Side-chain swaps in a nanobody against a COA8 family protein

The target is Y39B6A.34, a mitochondrial COA8 family protein from Rhabditida nematodes. Its site is a helical surface of mixed aromatic, small hydrophobic and charged residues. The binder is a 114-residue nanobody, numbered sequentially along its chain rather than by an antibody scheme. All structures and outcomes here are computed, and none has been tested by experiment.

Target sequence: MSSISSSSSNVRMDRRFDWVGPPDNLSKIRKIMLRRVDNESELERQYRLAREELNQWNSDFWAEHNQLFDRQKSDFVERKQQELGRLEHVSANELSEFYRDFLNDRHVAMMAYNKEWYRRNLQLIWPALKVNVVRFFRMARR

Starting nanobody: QVQLVETGGGLVQPGGSLRLSCTASGFTSRRLFDTWYRQAPGKQRELVAVIIDTGTTTNYTDSVRGRFTISRDNTKNMVYLQMNSLKPEDTAVYYCNVGSTDSWGQGTQVTVSS

Folding the sequences together gives this model.
Amino acid sequence: MSSISSSSSNVRMDRRFDWVGPPDNLSKIRKIMLRRVDNESELERQYRLAREELNQWNSDFWAEHNQLFDRQKSDFVERKQQELGRLEHVSANELSEFYRDFLNDRHVAMMAYNKEWYRRNLQLIWPALKVNVVRFFRMARR
Amino acid sequence: QVQLVETGGGLVQPGGSLRLSCTASGFTSRRLFDTWYRQAPGKQRELVAVIIDTGTTTNYTDSVRGRFTISRDNTKNMVYLQMNSLKPEDTAVYYCNVGSTDSWGQGTQVTVSS
Repeated sequence: MSSISSSSSNVRMDRRFDWVGPPDNLSKIRKIMLRRVDNESELERQYRLAREELNQWNSDFWAEHNQLFDRQKSDFVERKQQELGRLEHVSANELSEFYRDFLNDRHVAMMAYNKEWYRRNLQLIWPALKVNVVRFFRMARR
Repeated sequence: QVQLVETGGGLVQPGGSLRLSCTASGFTSRRLFDTWYRQAPGKQRELVAVIIDTGTTTNYTDSVRGRFTISRDNTKNMVYLQMNSLKPEDTAVYYCNVGSTDSWGQGTQVTVSS
């Protein structure tokens, strides 16, 4: 992450600076809005939007994942309390059973996410280099 | 409300093939993952295959890797599971799930037996 916003609502709209928002309640990932350079080329615009979209894609995935985790954990705890006839909380050993089973079931999906995450990030390398070249020539013309 | 309908199951001999289809309706939220699960008698439901995003990235549990292929038709809002080289161990009720919903369909029975 390349910079920090100092927050007031007016500063959030200043396109001269990168802005980082608060963590999303579900994903825990902060929204980003990257600065817009003066006389931004189409190449630079597409790169900036792609970076912002990748961050949003990550946030959407983790929000969906965390929501599923919370729901299944609650369902597991409720079922265990009914099975055991206990009114107290579920033990740590029983919770670790849930955590292991959830992660094992989600392992296949998590590896698919990692694969797509790397694919998207690698696809940004060439555009990033092209943007650097454009910005270098813009500076050199002074 | 999400409604899921699985079709394509049946009885097949070992080494045979089946193609499962899943139709999802009533879905209104963002849909990042579509999955196929299966549940054999007396066992917990297990994730078999996943396809994400635009349909290019997939993964599979080890026992079906190389034999099963998940695919997605975004224009028809359908998810498929092509099952090749079927084994008796693949016998189960197969369920699809779209967007990590808590809703489940009736599933489709796949039986692999000589």

One helical stretch of the target presents Trp57, Asp60, Phe61, Glu64 and Arg71, and another presents Val108, Ala109, Ala112, Lys115, Glu116 and Arg120. At the start, the nanobody's CDR1 and CDR3 loops meet the first stretch, while CDR2 and framework Leu47 lie mainly along the second. Each step alters the parent, meaning the best design so far.

The first step combines I52G, D53F and T58Y in CDR2, and the variant is predicted to lose much of its affinity. In the parent, Ile52 rests against the target's Ala112 and Glu116, Asp53 hydrogen-bonds to target Trp57 and forms a salt bridge with Arg120, and Thr58 only grazes the surface. The variant cannot be placed reliably, so its contacts are unknown and no single swap can be blamed. The starting design remains the parent.

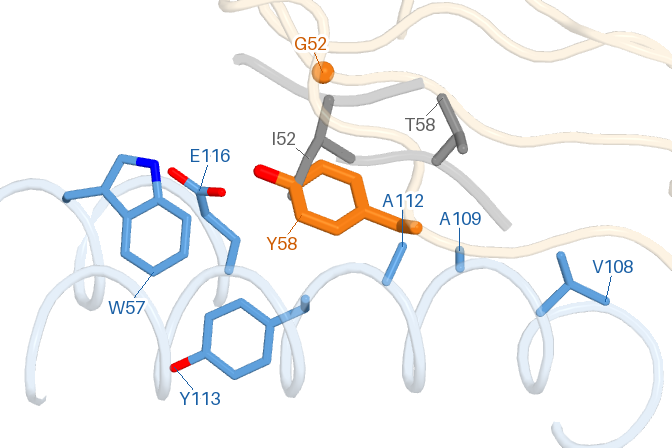
I52G and T58Y, with the variant overlaid on the parent's pose near target Trp57, Ala112 and Glu116; old side chains are gray, new ones orange and target residues blue. Each close-up shows one of several predicted models, with close polar atoms joined by dashes; the discussion ignores those that don't recur across predictions.

With T57M in place, the binder is expected to underperform the parent by a wide margin. CDR2 Thr57 fits against the target's Ala112, Lys115 and Glu116 and hydrogen-bonds to Glu116. Methionine yields no dependable model of the complex. It is longer, unbranched and without a hydroxyl, any of which might matter. The swap is dropped.

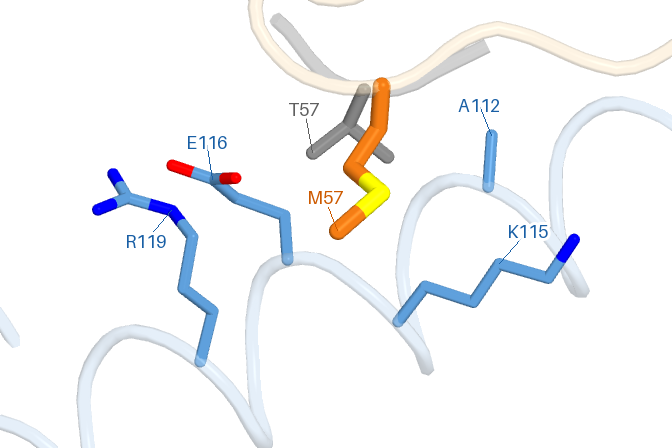
T57M beside target Ala112, Lys115, Glu116 and Arg119.

The binder with I52M should, by prediction, bind more avidly than the parent. Met52 keeps isoleucine's contacts with the target's Ala112 and Glu116 and also reaches Tyr113, probably because its flexible chain extends farther. Elsewhere, binder Arg30 settles against target Trp57, Val50 meets target Ala112, and Thr54 gains a hydrogen bond to target Glu116. This variant becomes the parent.

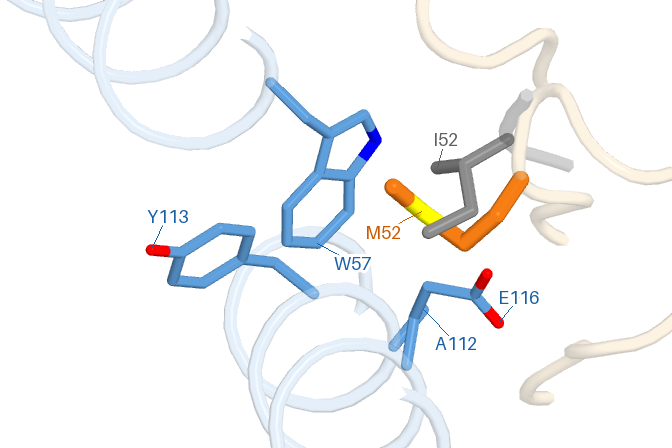
I52M among target Trp57, Ala112, Tyr113 and Glu116.

Given V50L, the variant is expected to fall short of the parent. CDR2 Val50 covers the target's Val108, Ala109 and Ala112, whereas leucine touches only Ala109. Binder Met52 also loses target Tyr113, and Asp53 loses its hydrogen bond to target Trp57. The larger side chain may hold the loop away from this patch of small residues. Valine stays.

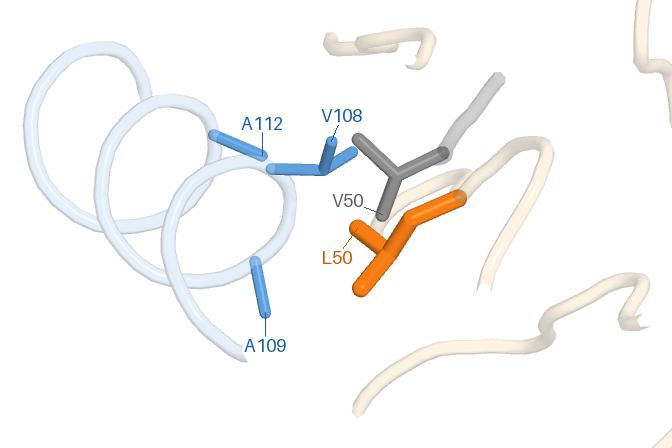
V50L facing target Val108, Ala109 and Ala112.

The D53W variant shows greatly reduced predicted binding. The hydrogen bond to target Trp57 and the salt bridge to Arg120 both disappear, and the new ring finds no lasting contact in exchange. Binder Val50 also parts from target Ala112. The lost polar contacts, the added bulk or both could be responsible, and the swap is set aside.

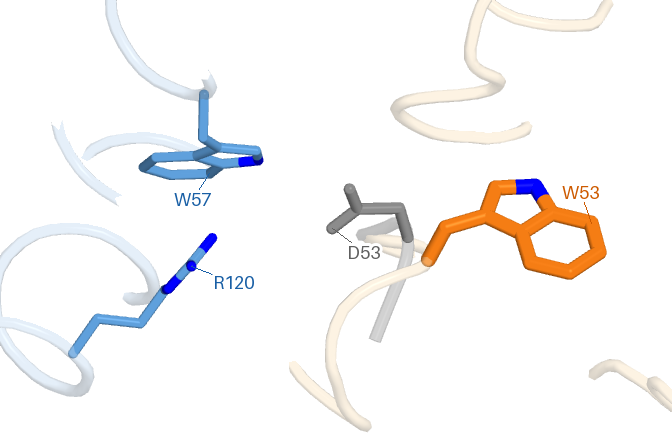
D53W near target Trp57 and Arg120.

T57H, when placed in the parent, shifts predicted binding sharply for the worse. No trustworthy pose emerges to replace threonine's fit against the target's Ala112, Lys115 and Glu116. Histidine can donate a hydrogen bond, so polarity alone seems insufficient here, and its ring may be too large. Threonine is retained.

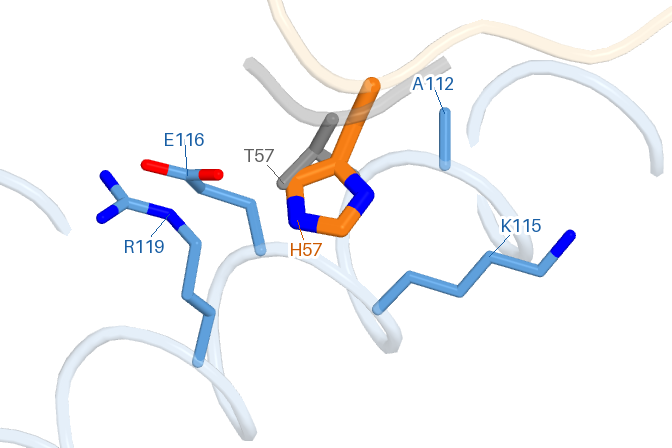
T57H beside target Ala112, Lys115, Glu116 and Arg119.

The T54S variant gains affinity in the prediction. CDR2 Thr54 both presses against and hydrogen-bonds to the target's Glu116. Serine gives up the packing, keeps the bond and adds another to target Arg119, while binder Ser100 loses a backbone hydrogen bond to target Glu64. Removing the methyl group plausibly frees the hydroxyl to sit between the charged side chains. The parent now carries I52M and T54S.

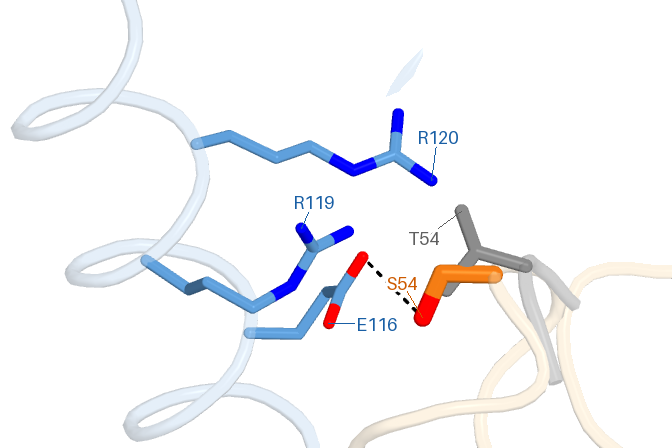
T54S near target Glu116, Arg119 and Arg120.

With L32E in place, the binder is predicted to do far worse than the parent. CDR1 Leu32 lies against the target's Trp57, Asp60 and Phe61. Glutamate hydrogen-bonds to Trp57 and touches Asp60, Phe61 and Glu64, but it brings a negative charge close to Asp60. Binder Arg30 also loses target Trp57. Repulsion and the burial of a charge probably outweigh the new bond, and leucine stays.

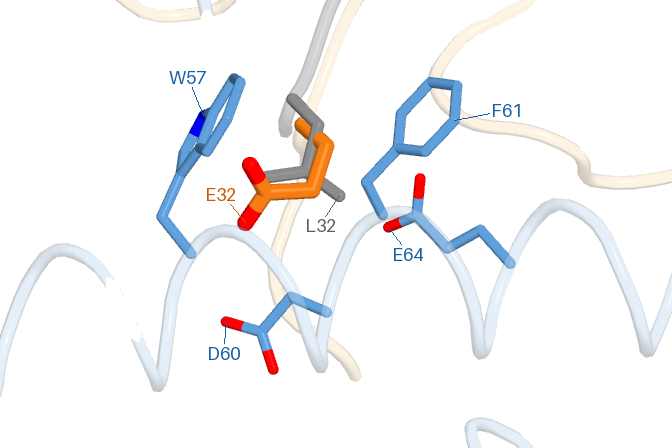
L32E among target Trp57, Asp60, Phe61 and Glu64.

The binder with G99A is expected to bind about as avidly as the parent. In CDR3, glycine and alanine alike only brush the target's Glu64, although binder Phe33 now contacts that residue. There appears to be room for a methyl group but little for it to do. The parent is unchanged.

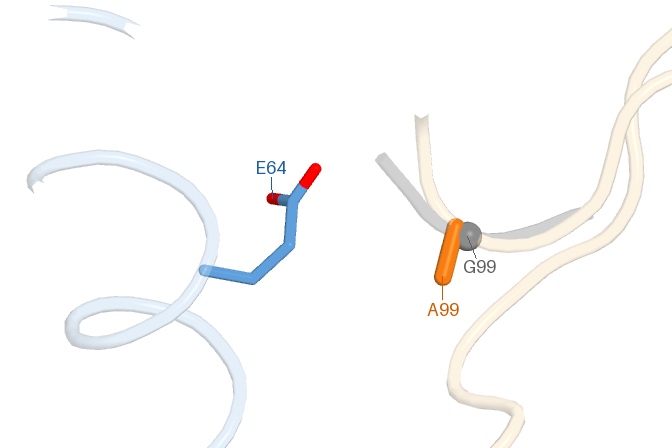
G99A near target Glu64.

Given D53G, T56E and T57V together in CDR2, the variant is expected to roughly equal the parent. Gly53 gives up the bonds to target Trp57 and Arg120, while Glu56 leans on target Arg119, which threonine hardly reached. Val57 keeps the fit against target Ala112, Lys115 and Glu116 without the hydrogen bond, and binder Ser100 gains bonds to target Glu64 and Arg106. Gains may be masking losses, but the result suggests that shape matters more than the hydroxyl at binder position 57, and that the salt bridge from position 53 can be spared. None of these swaps is carried forward.

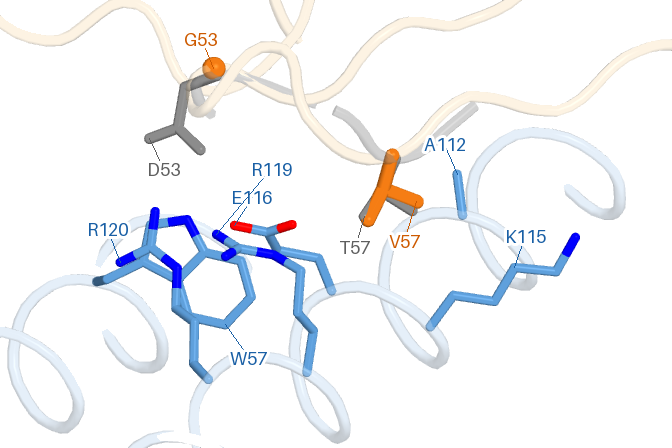
D53G and T57V with target Trp57, Ala112, Lys115, Glu116, Arg119 and Arg120.

The variant combining R30G, T57N and N59S shows reduced predicted binding. CDR1 Arg30 forms salt bridges with the target's Glu53 and Asp60 and lies against Trp57, all of which glycine forfeits. Asn57 still hydrogen-bonds to target Glu116 but leaves Ala112. CDR2 Ser59 reproduces asparagine's contacts, including the bond to the backbone of target Val108. Losing the arginine is a plausible cause, though the swaps are not separated and the binder's Met52 and Ser54 also shed contacts. The parent stands.

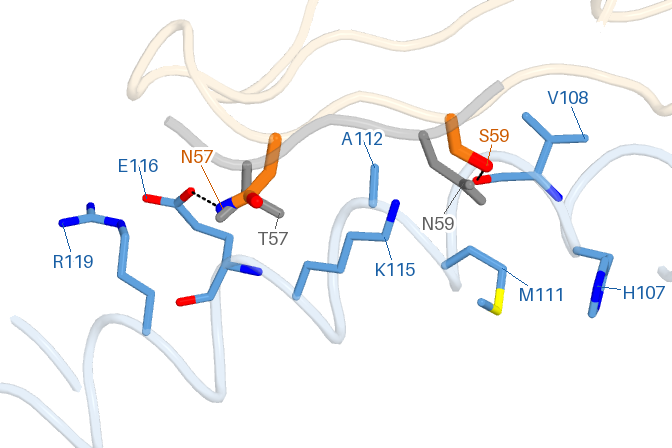
T57N and N59S along target Val108, Ala112, Lys115 and Glu116.

M52L, when placed in the parent, shifts predicted binding unfavorably. Methionine here spans the target's Trp57, Ala112, Tyr113 and Glu116, whereas leucine retains only Ala112 and Glu116, much as the original isoleucine did. Binder Arg30 also loses target Glu53 and Trp57. With both branched residues faring worse than methionine, reach toward the aromatic rings seems to count for more than hydrophobicity alone. Methionine stays.

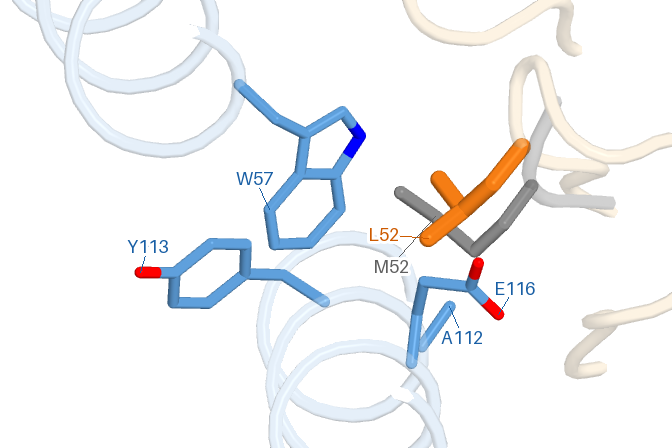
M52L among target Trp57, Ala112, Tyr113 and Glu116.

The S100K variant keeps about the same predicted affinity. CDR3 Ser100 touches the target's Leu68 and makes a backbone hydrogen bond to Arg71. Lysine trades these for contact with target Glu64, forming no salt bridge despite the opposite charges, and binder Asp102 nestles against target Arg71. The exchange looks even and is not adopted.

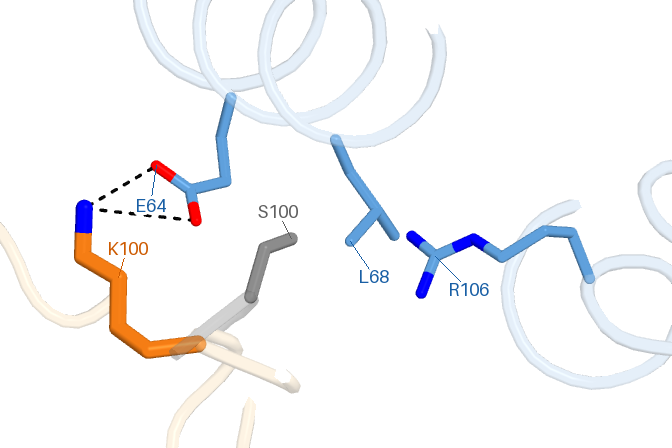
S100K near target Glu64, Leu68 and Arg106.

With T57Y in place, the binder is expected to fall well behind the parent. Tyrosine lies along the target's Lys115, Glu116 and Arg119, but loses Ala112 and the hydrogen bond to Glu116. Binder Val50 also leaves target Ala112, and Arg30 leaves target Trp57. As with methionine and histidine, the likely problem is a side chain too large for the space threonine fills. The swap is discarded.

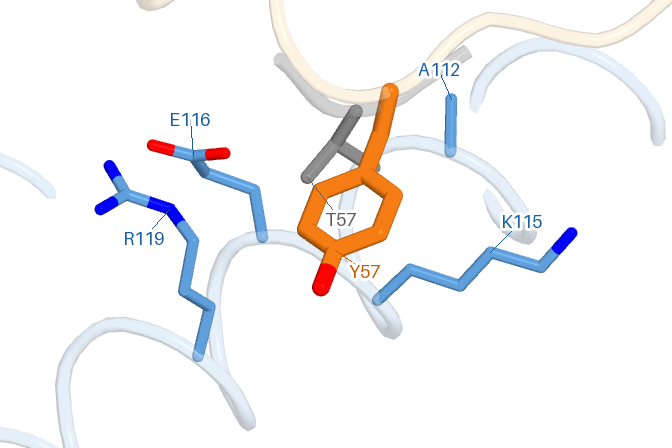
T57Y beside target Ala112, Lys115, Glu116 and Arg119.

The binder with L32Q, V50T and G99D is predicted to bind less avidly than the parent. Gln32 keeps leucine's contacts and adds hydrogen bonds to the backbone of target Trp57 and Phe61. Thr50 holds target Ala109 and Ala112 but loses Val108, and Asp99, like glycine, scarcely meets target Glu64. Putting polar groups against hydrophobic surfaces may cost more than the new bonds return, but the loss cannot be assigned to one swap. All are dropped.

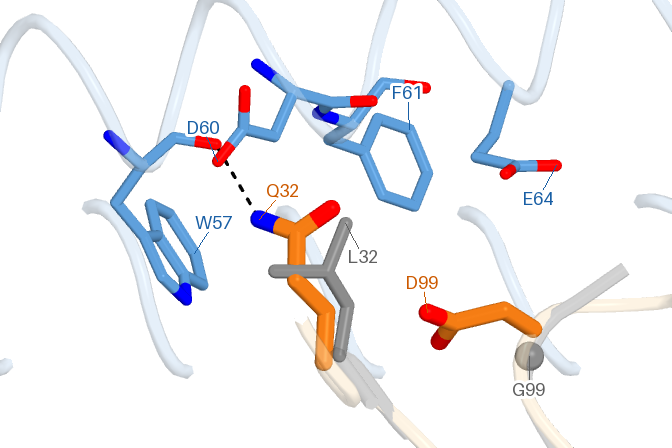
L32Q and G99D with target Trp57, Asp60, Phe61 and Glu64.

Given D53Y, the variant is expected to fall far short of the parent. Aspartate's bonds to target Trp57 and Arg120 give way to a complex that cannot be modelled with confidence. Every variant with an aromatic residue here has fared badly, while the one with glycine held level, which points to bulk more than lost charge. The parent keeps its aspartate.

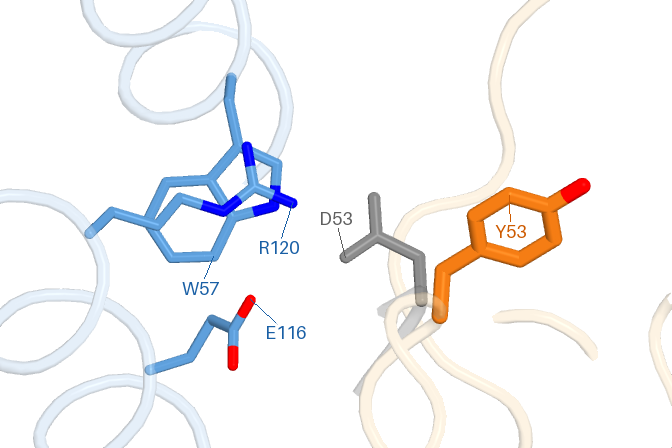
D53Y near target Trp57, Glu116 and Arg120.

The variant combining F33Y, D53E and G99Q shows improved predicted binding. CDR1 Tyr33 keeps phenylalanine's contact with target Phe61 and adds hydrogen bonds to target Glu64 and Arg106. The binder's new Glu53 preserves the salt bridge to target Arg120 and rests against Trp57 instead of hydrogen-bonding to it, though it sits near the like charge of the target's own Glu53. Gln99 makes fuller contact with target Glu64. Binder Met52 moves from target Trp57 to Phe61, which Leu32 releases, and Asn59 gains a bond to target Lys115. The tyrosine hydroxyl is an appealing explanation, but no swap is tested alone, and all are carried forward.

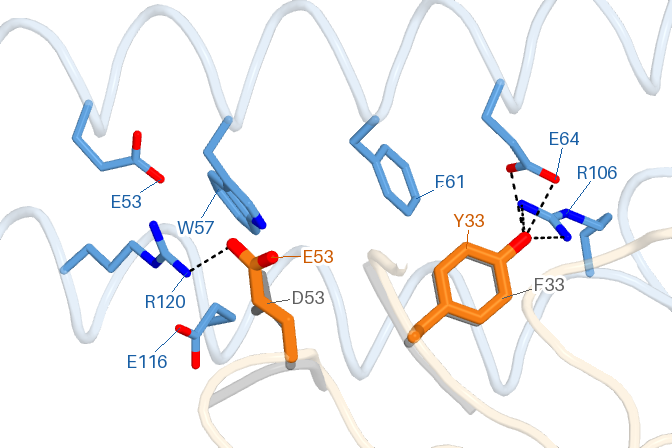
F33Y and D53E with target Glu53, Trp57, Phe61, Glu64, Arg106, Glu116 and Arg120.

This variant is the best design overall, differing from the start by F33Y, I52M, D53E, T54S and G99Q. Its interface is modelled with confidence, and its predicted binding is far better than that of the starting nanobody.

Final nanobody: QVQLVETGGGLVQPGGSLRLSCTASGFTSRRLYDTWYRQAPGKQRELVAVIMESGTTTNYTDSVRGRFTISRDNTKNMVYLQMNSLKPEDTAVYYCNVQSTDSWGQGTQVTVSS

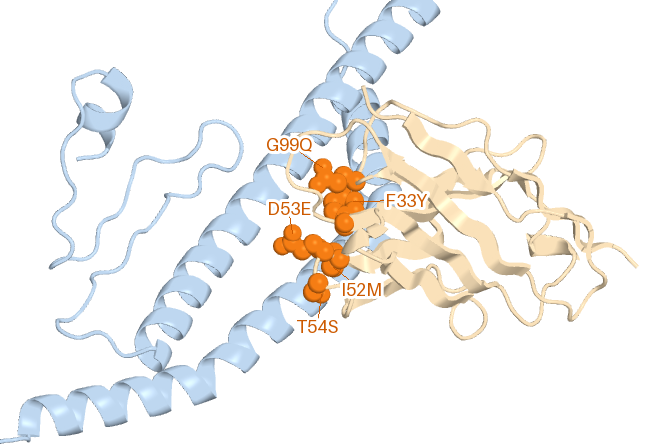
The whole final complex, with the target pale blue, the binder pale orange and side chains that differ from the start as orange spheres.

The predictions favor a binder whose CDR2 fits closely over the target's Val108, Ala109 and Ala112. That means compact valine at binder position 50, a small beta-branched residue such as threonine at 57, and long, flexible methionine at 52 to reach target Tyr113 and its aromatic neighbors. Serine at 54 is preferred to threonine beside target Glu116, although its bond to Arg119 does not persist in the final model. Position 53 accommodates an acid facing target Arg120, which may not be essential.

Along the other helical stretch, the favored design keeps hydrophobic leucine at 32, with Arg30 paired to the target's Glu53 and Asp60 and Asp102 paired to Arg71. Tyr33 and Gln99 engage target Glu64, but they are supported only as a group with binder Glu53. Modest changes at 99 and 100 have little predicted effect alone. The predictions weigh most heavily against aromatic residues at binder position 53, larger side chains at 57 and a negative charge at 32, and less heavily against leucine at 50 or 52.